# A nanobody on the strands and helices of a bacterial toxin

The binder covers a stretch of a bacterial toxin where several strands, the loops beside them and a helix near the C-terminus come together. Hydrophobic side chains lie across this surface, with charged ones among and around them. All structures and binding effects described here come from computation, and none has been measured.

Target sequence: MARFEYNSEKSKTNKERHGIDFDEARELWEGTHVIIPAKNVLGENRYAILGLVRKRVHMAIYTERGAGIRIISCHKADKRWVNLYEKSIKG

Starting nanobody: QVQLQESGGGLVQPGGSLRLSCAASGLTDGVNLMSWYRQAPGKERELVATTLDILGFTQYADSVKGRFTISRDNAKNTVSLQMNSLKPEDTAVYYCNLELIPSPDGEEYWGQGTQVTVSS

Co-folded model of the target and the binder:
């Protein structure tokens, strides 16, 4: 089971802006998902994850901290990312 | 700061071809999704083509499949749109768009647009 962490004020702001908080965003890791690796930046690996929250494709940005996952942002995926997700899971 | 510079628009006869180019500067480390959108007068902006700088992912609007080809040069952070068999319906302002990952807020950047006119 992955350990999640995040700034609670950022989670609240994300909810206000995008309709989803970071507790809800954990659902992305539970179902079928696609991980898009980002380049390592100053020793920190960053990733995008595409998956379902409440049956809608969402994207979250996260980092790995030790054995845990730090969620940075989450929002509904736009059409381009939805298409990428759907194409990827059909493979 | 990421900036996008478009070029290649113009006036062309039906059946003709144009090649649009979009150069991105100011990119930080990350993965980027680069897209072309277009907007005709009185219409909503619509996605035309998209490419991701990894994974070989591309996609096209149904209306342009087989006629338009998106390509990218990752060394130069440039995306191009080869537009063949142009029709009057392709007349629009074409915009380059970039989404940079891992931007903390999922930031998107837009070019100023380049006019494509297909007319006799």
């Amino acid at each position: 089971m992955a350990r999640f962490e995040y700034n609670s004020e950022k989670s609240k702001t994300n909810k206000e802006r995008h309709g989803i908080d970071f507790d809800e965003a954990r659902e992305l890791w539970e179902g079928t998902h696609v991980i898009i690796p980002a380049k390592n930046v100053l020793g920190e690996n960053r990733y995008a994850i595409l998956g379902l929250v409440r049956k809608r494709v969402h994207m979250a940005i996260y980092t790995e901290r030790g054995a845990g996952i730090r969620i940075i942002s989450c929002h509904k995926a736009d059409k381009r990312w939805v298409n990428l997700y759907e194409k990827s899971i059909k493979g | 700061q990421v900036q996008l510079q478009e070029s290649g628009g113009g006036l062309v006869q039906p059946g003709g071809s144009l090649r649009l180019s979009c150069a991105a500067s100011g990119l930080t480390d990350g993965v980027n999704l680069m897209s072309w959108y277009r907007q005709a007068p009185g219409k909503e902006r619509e996605l035309v083509a998209t490419t991701l700088d990894i994974l070989g992912f591309t996609q096209y609007a149904d209306s342009v499949k087989g006629r338009f080809t998106i390509s990218r040069d990752n060394a130069k952070n440039t995306v191009s749109l080869q537009m063949n068999s142009l029709k009057p319906e392709d007349t629009a302002v074409y915009y380059c768009n970039l989404e940079l990952i891992p931007s903390p807020d999922g930031e998107e950047y837009w070019g100023q647009g380049t006019q494509v006119t297909v007319s006799s």

Numbering runs sequentially along each chain and follows no antibody scheme. At the outset, the nanobody's S35, N97, E99 and E108 gather around target R80, its F57 rests on the helix, and its CDR3 reaches across the strands. Every change is made in the nanobody, and each candidate is compared with the parent sequence, the best design up to that point.

## The CDRs across the target's loops and strands

The first candidate changes D to R at position 29, in CDR1, and is expected to leave affinity about the same. D29 lies against target K39, whereas R29 only grazes it. Reversing the charge has little effect, which suggests that this contact contributes little. The parent sequence is kept.

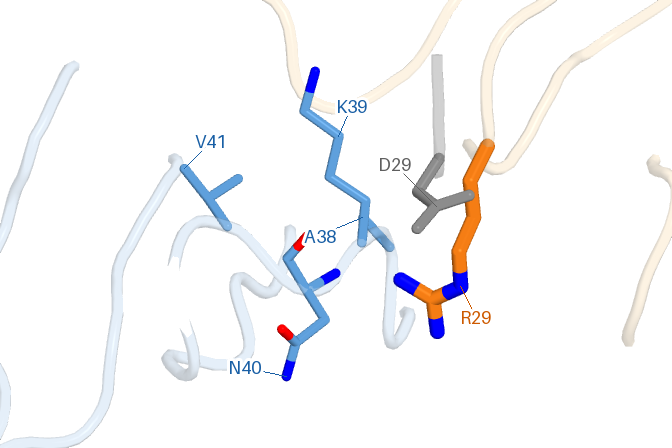
D to R at position 29 near target K39 and N40, with the old side chain gray, the new one orange and target residues blue. Throughout, dashed lines are the polar contacts of just the one model drawn; a bond that most other predictions lack is treated as absent in the text.

Three CDR3 changes, E to L at position 99, L to D at 100 and P to L at 102, are together expected to enhance affinity. E99 forms a salt bridge with target R80 and a hydrogen bond to W81, but sits near the like charge of D78. L99 packs against all three, plausibly trading those bonds for nonpolar contact and less repulsion. L102 keeps proline's contacts with target A38, R46 and I61 and adds K39, while position 100 has no lasting contact in either form. All three changes carry forward.

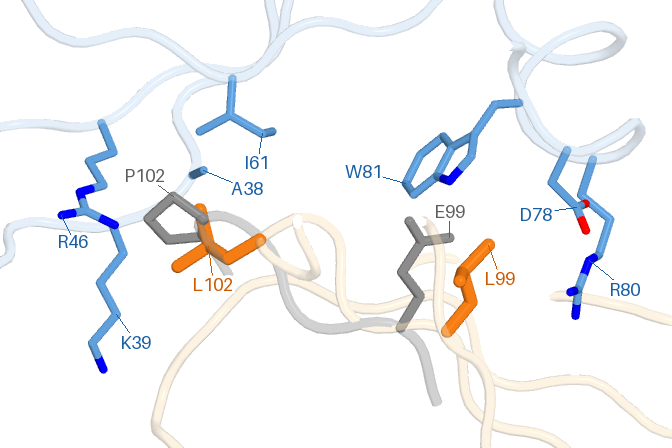
P to L at position 102 and E to L at 99, with target A38, I61, D78, R80 and W81.

The next candidate combines G to D at position 30, L to F at 52 and E to S at 108, and is expected to enhance affinity. In CDR2, L52 touches only target W81, while the larger F52 also spans the hydrophobic I36 and L84. D30 settles against target K39. S108 gives up a salt bridge with R80 but removes another acid from beside D78. Any of these may contribute, and all enter the parent sequence.

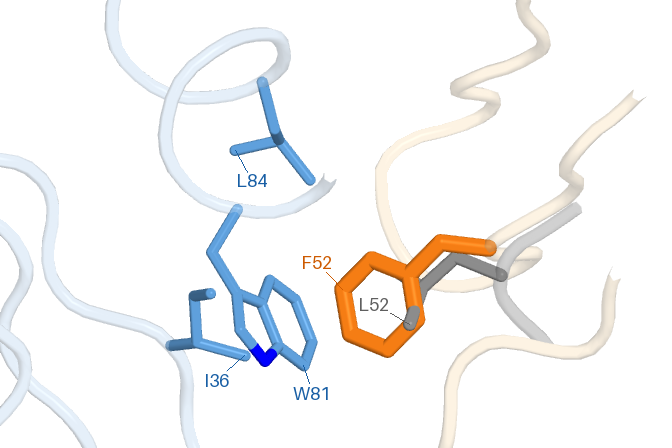
L to F at position 52, with target I36, W81 and L84.

Changing D to R at position 29, V to N at 31 and I to L at 101 is expected to enhance affinity. V31 only skims the target, whereas N31 meets A38 and K39 and hydrogen-bonds to the K39 backbone. L101 retains isoleucine's contacts with target I36, A48, M59 and W81 and adds A38. R29 makes little contact and was neutral alone, so the other two are likelier contributors. All three are retained.

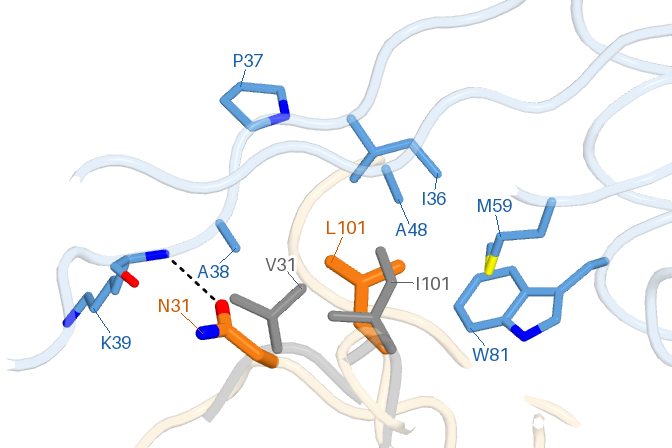
I to L at position 101 and V to N at 31, with target I36, A38, K39, M59 and W81.

## Around target R80 and W81

With S to Q at position 35, Q to T at 59 and S to T at 108, affinity is expected to fall sharply. No reliable bound arrangement emerges, so only the old contacts offer clues. S35 hydrogen-bonds to target R80 and Q59 to N83, while S108 is marginal. A longer residue at 35 or a shorter one at 59 could upset these bonds. The parent sequence stands.

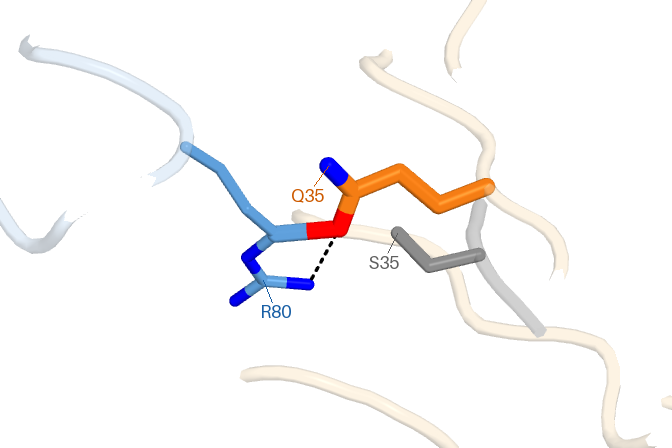
S to Q at position 35, beside target R80.

A candidate bearing L to Y at position 55, L to Y at 99 and P to S at 104 is expected to reduce affinity greatly, and cannot be placed with confidence. In the parent sequence, L55 covers target I36 and L84, L99 adjoins R80 and W81, and the P104 backbone bonds to H75. Added bulk or a looser CDR3 might be responsible. None of the changes is kept.

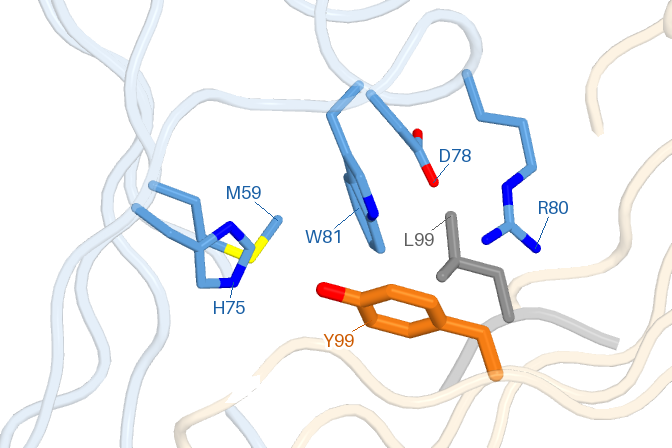
L to Y at position 99, with target D78, R80 and W81.

## CDR3 over the target's strands

Together, F to Y at position 57, L to Y at 101 and S to R at 103 are expected to reduce affinity. Y57 keeps target L84 and K87 but loses N83. Y101 loses the leucine's contacts with A38 and M59, suggesting that a broad ring fits this hollow less well. Position 103 stays peripheral. The binder's F52 and L55 also leave target I36, and the candidate is set aside.

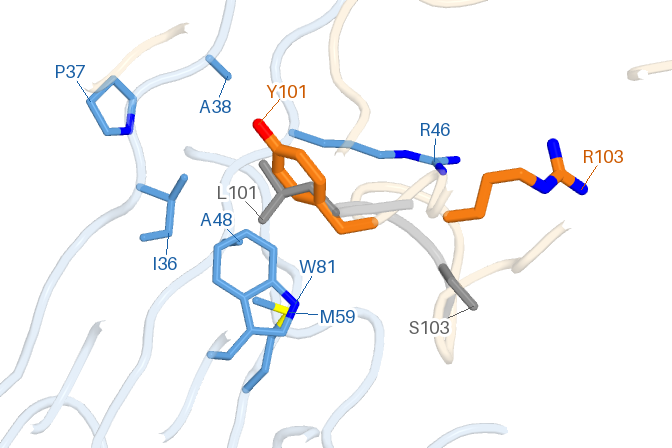
L to Y at position 101 and S to R at 103, with target I36, A38, R46, M59 and W81.

For N to Y at position 97, L to V at 101 and S to E at 103, the expectation is a large reduction in affinity. The binding geometry is uncertain. Tyrosine may crowd target R80, to which N97 hydrogen-bonds, and valine may be too short to fill leucine's place. S103 has little contact to lose. The parent sequence remains.

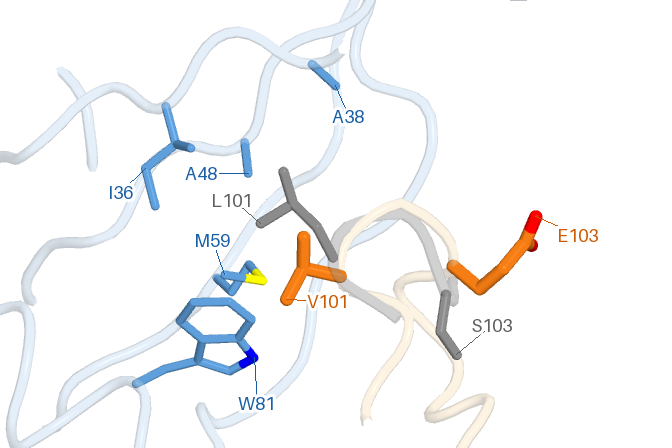
L to V at position 101 and S to E at 103, overlaid on the parent pose, with target I36, A48, M59 and W81.

The combination of S to G at position 35, L to K at 101 and D to N at 105 is expected to reduce affinity severely. No dependable complex is found, and each change has a plausible cost. Glycine lacks the hydroxyl that serine offers target R80, lysine brings charge to a hydrophobic site, and asparagine cannot keep D105's salt bridge with target R17. The set is discarded.

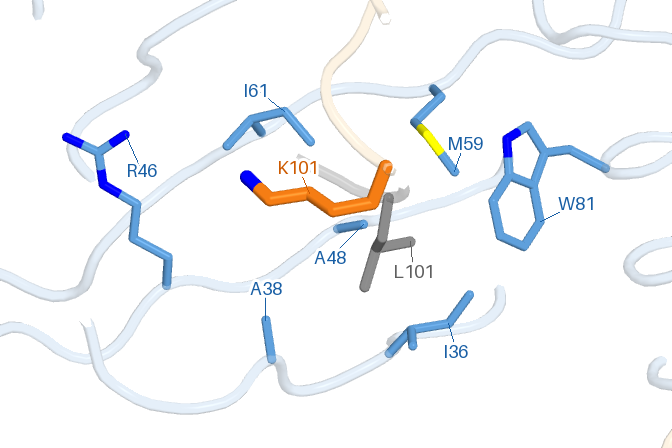
L to K at position 101, overlaid on the parent pose, with target I36, A48, M59 and W81.

## Along the target helix

A single change, S to D at position 35, is expected to reduce affinity greatly. The serine hydrogen-bonds to target R80, and with aspartate the model finds no convincing placement. An acid beside an arginine looks attractive, but this site may require a small, neutral hydroxyl, a reading that also fits the glutamine and glycine candidates. Serine stays.

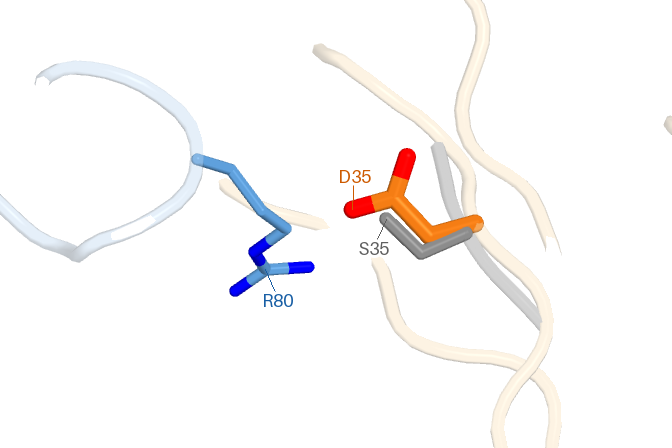
S to D at position 35, overlaid on the parent pose beside target R80.

Another candidate joins R to S at position 29, F to Y at 57 and L to Y at 99, and is expected to reduce affinity. Y57 gains hydrogen bonds to the target backbone at R80 and L84 but loses packing against N83 and K87. Y99 keeps R80 and W81 while leaving D78, and S29 makes no stable contact. The new bonds apparently fail to offset the losses, and the parent sequence is unchanged.

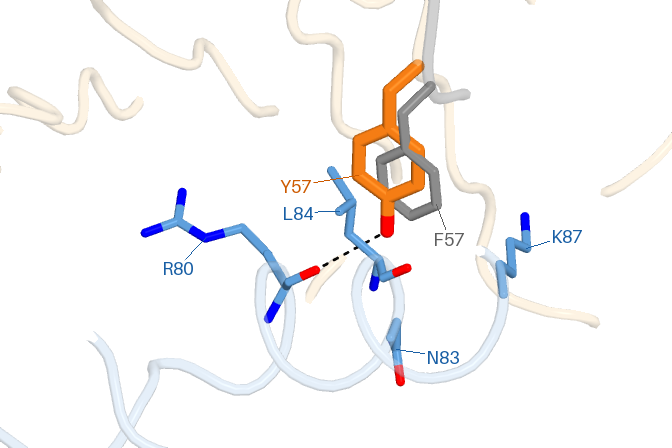
F to Y at position 57, with target R80, N83, L84 and K87.

Changing L to Q at position 33, L to E at 102 and S to I at 103 is expected to reduce affinity markedly, with no trustworthy bound structure. L33 normally lies on target R80 and W81, and L102 on A38 and I61, while S103 hardly participates. Polar replacements probably suit these nonpolar contacts poorly. The changes are dropped.

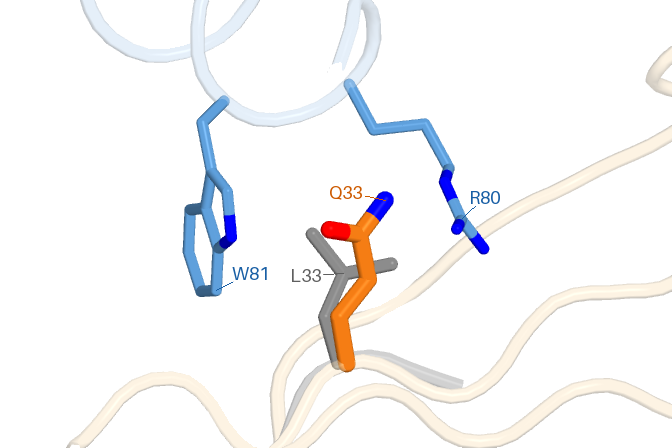
L to Q at position 33, overlaid on the parent pose, with target R80 and W81.

## The target's K39 loop and neighbouring strands

On its own, R to V at position 29 is expected to enhance affinity. R29 just brushes target N40, and V29 has no persistent contact, so direct contacts do not explain the result. Elsewhere, the binder's D53 gains a salt bridge with target K39 and its N31 leaves A38, hinting at an indirect shift in the loops. This candidate becomes the parent sequence.

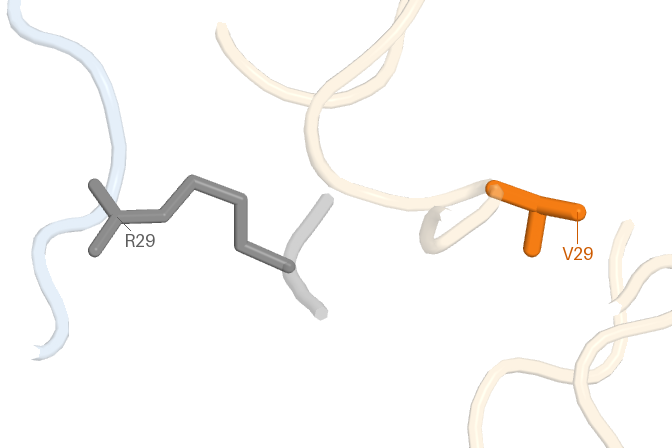
R to V at position 29, with the old binder overlaid on the new pose and no target residue near enough to draw.

A large reduction in affinity is expected from F to Y at position 57, L to P at 101 and G to I at 106. P101 keeps target I36 and W81 but no longer reaches A38, A48 or M59, and the binder's N31 and D53 lose their bonds to K39. These losses seem to outweigh a new bond from Y57 to the target R80 backbone and packing of I106 against H75. The candidate is not adopted.

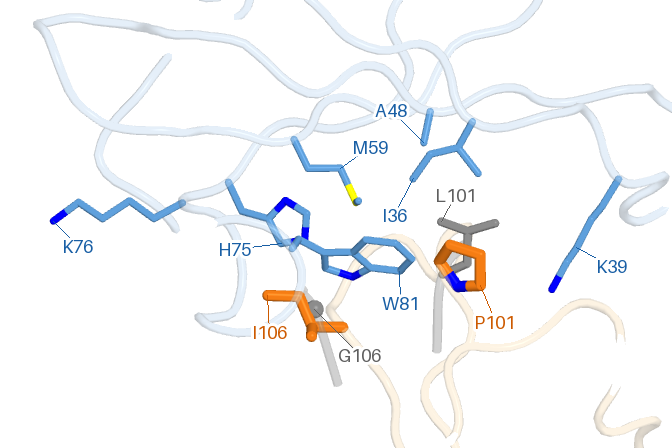
L to P at position 101 and G to I at 106, with target I36, A48, M59, H75 and W81.

Combining S to K at position 35, I to L at 54 and P to N at 104 is expected to reduce affinity steeply, and the bound arrangement is unresolved. I54 lies against target I36 and K39, while P104 makes only glancing contact. Lysine would put a long, positive side chain beside R80, making position 35 a likely but unisolated cause. The parent sequence holds.

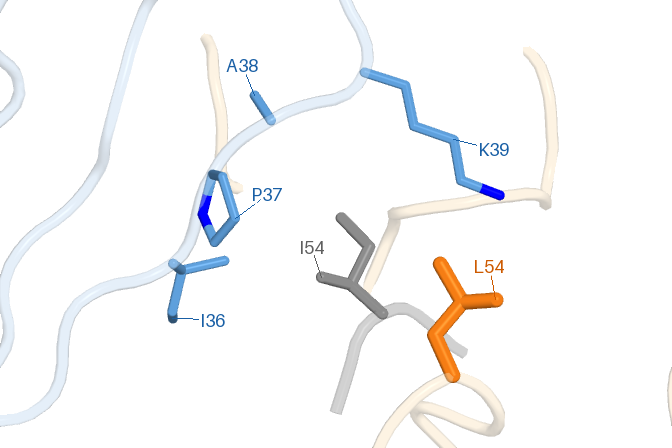
I to L at position 54, overlaid on the parent pose, with target I36 and K39.

With N to Y at position 97, L to I at 101 and P to Q at 104, affinity is expected to drop greatly, and no credible complex results. Isoleucine served at 101 in earlier parent sequences, so suspicion falls more on losing N97's hydrogen bond to target R80, or on removing a proline that may shape CDR3. These changes are not kept.

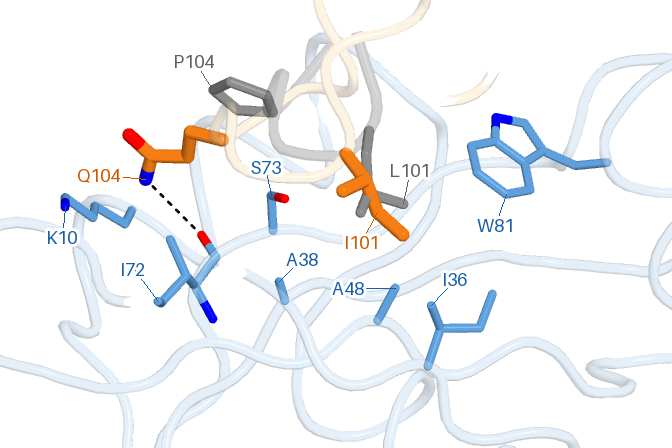
L to I at position 101 and P to Q at 104, with target I36, A48, S73 and W81.

## The interface as a whole

The best design overall is the candidate made by R to V at position 29. It is expected to bind far more strongly than the starting nanobody, and its interface is predicted with confidence.

Final nanobody: QVQLQESGGGLVQPGGSLRLSCAASGLTVDNNLMSWYRQAPGKERELVATTFDILGFTQYADSVKGRFTISRDNAKNTVSLQMNSLKPEDTAVYYCNLLDLLSPDGESYWGQGTQVTVSS

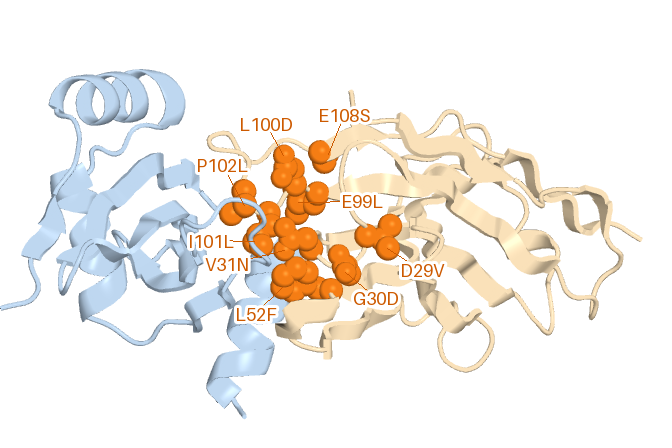
The final complex, with the target pale blue, the binder pale orange and side chains that differ from the start as orange spheres.

The predictions favor neutral hydrogen-bonding partners for target R80, supplied by the binder's S35, Y37 and N97. Around target W81 and the strands they favor hydrophobic side chains: leucines at 33, 55, 99, 101 and 102, with phenylalanine at 52 and, along the helix, at 57. Polar residues secure the edges, where the binder's D30, N31 and D53 meet target K39, its Q59 meets N83, and its D105 meets R17 and H18. Valine is preferred to arginine at 29, apparently for indirect reasons.

The clearest thing to avoid is replacing S35, even with an acid that seems to complement target R80. The predictions also discourage tyrosine at 57, 97 or 99, loss of P104, polar residues at 33 or 102, and short, aromatic or charged residues at 101, although each of these was tested only alongside other changes.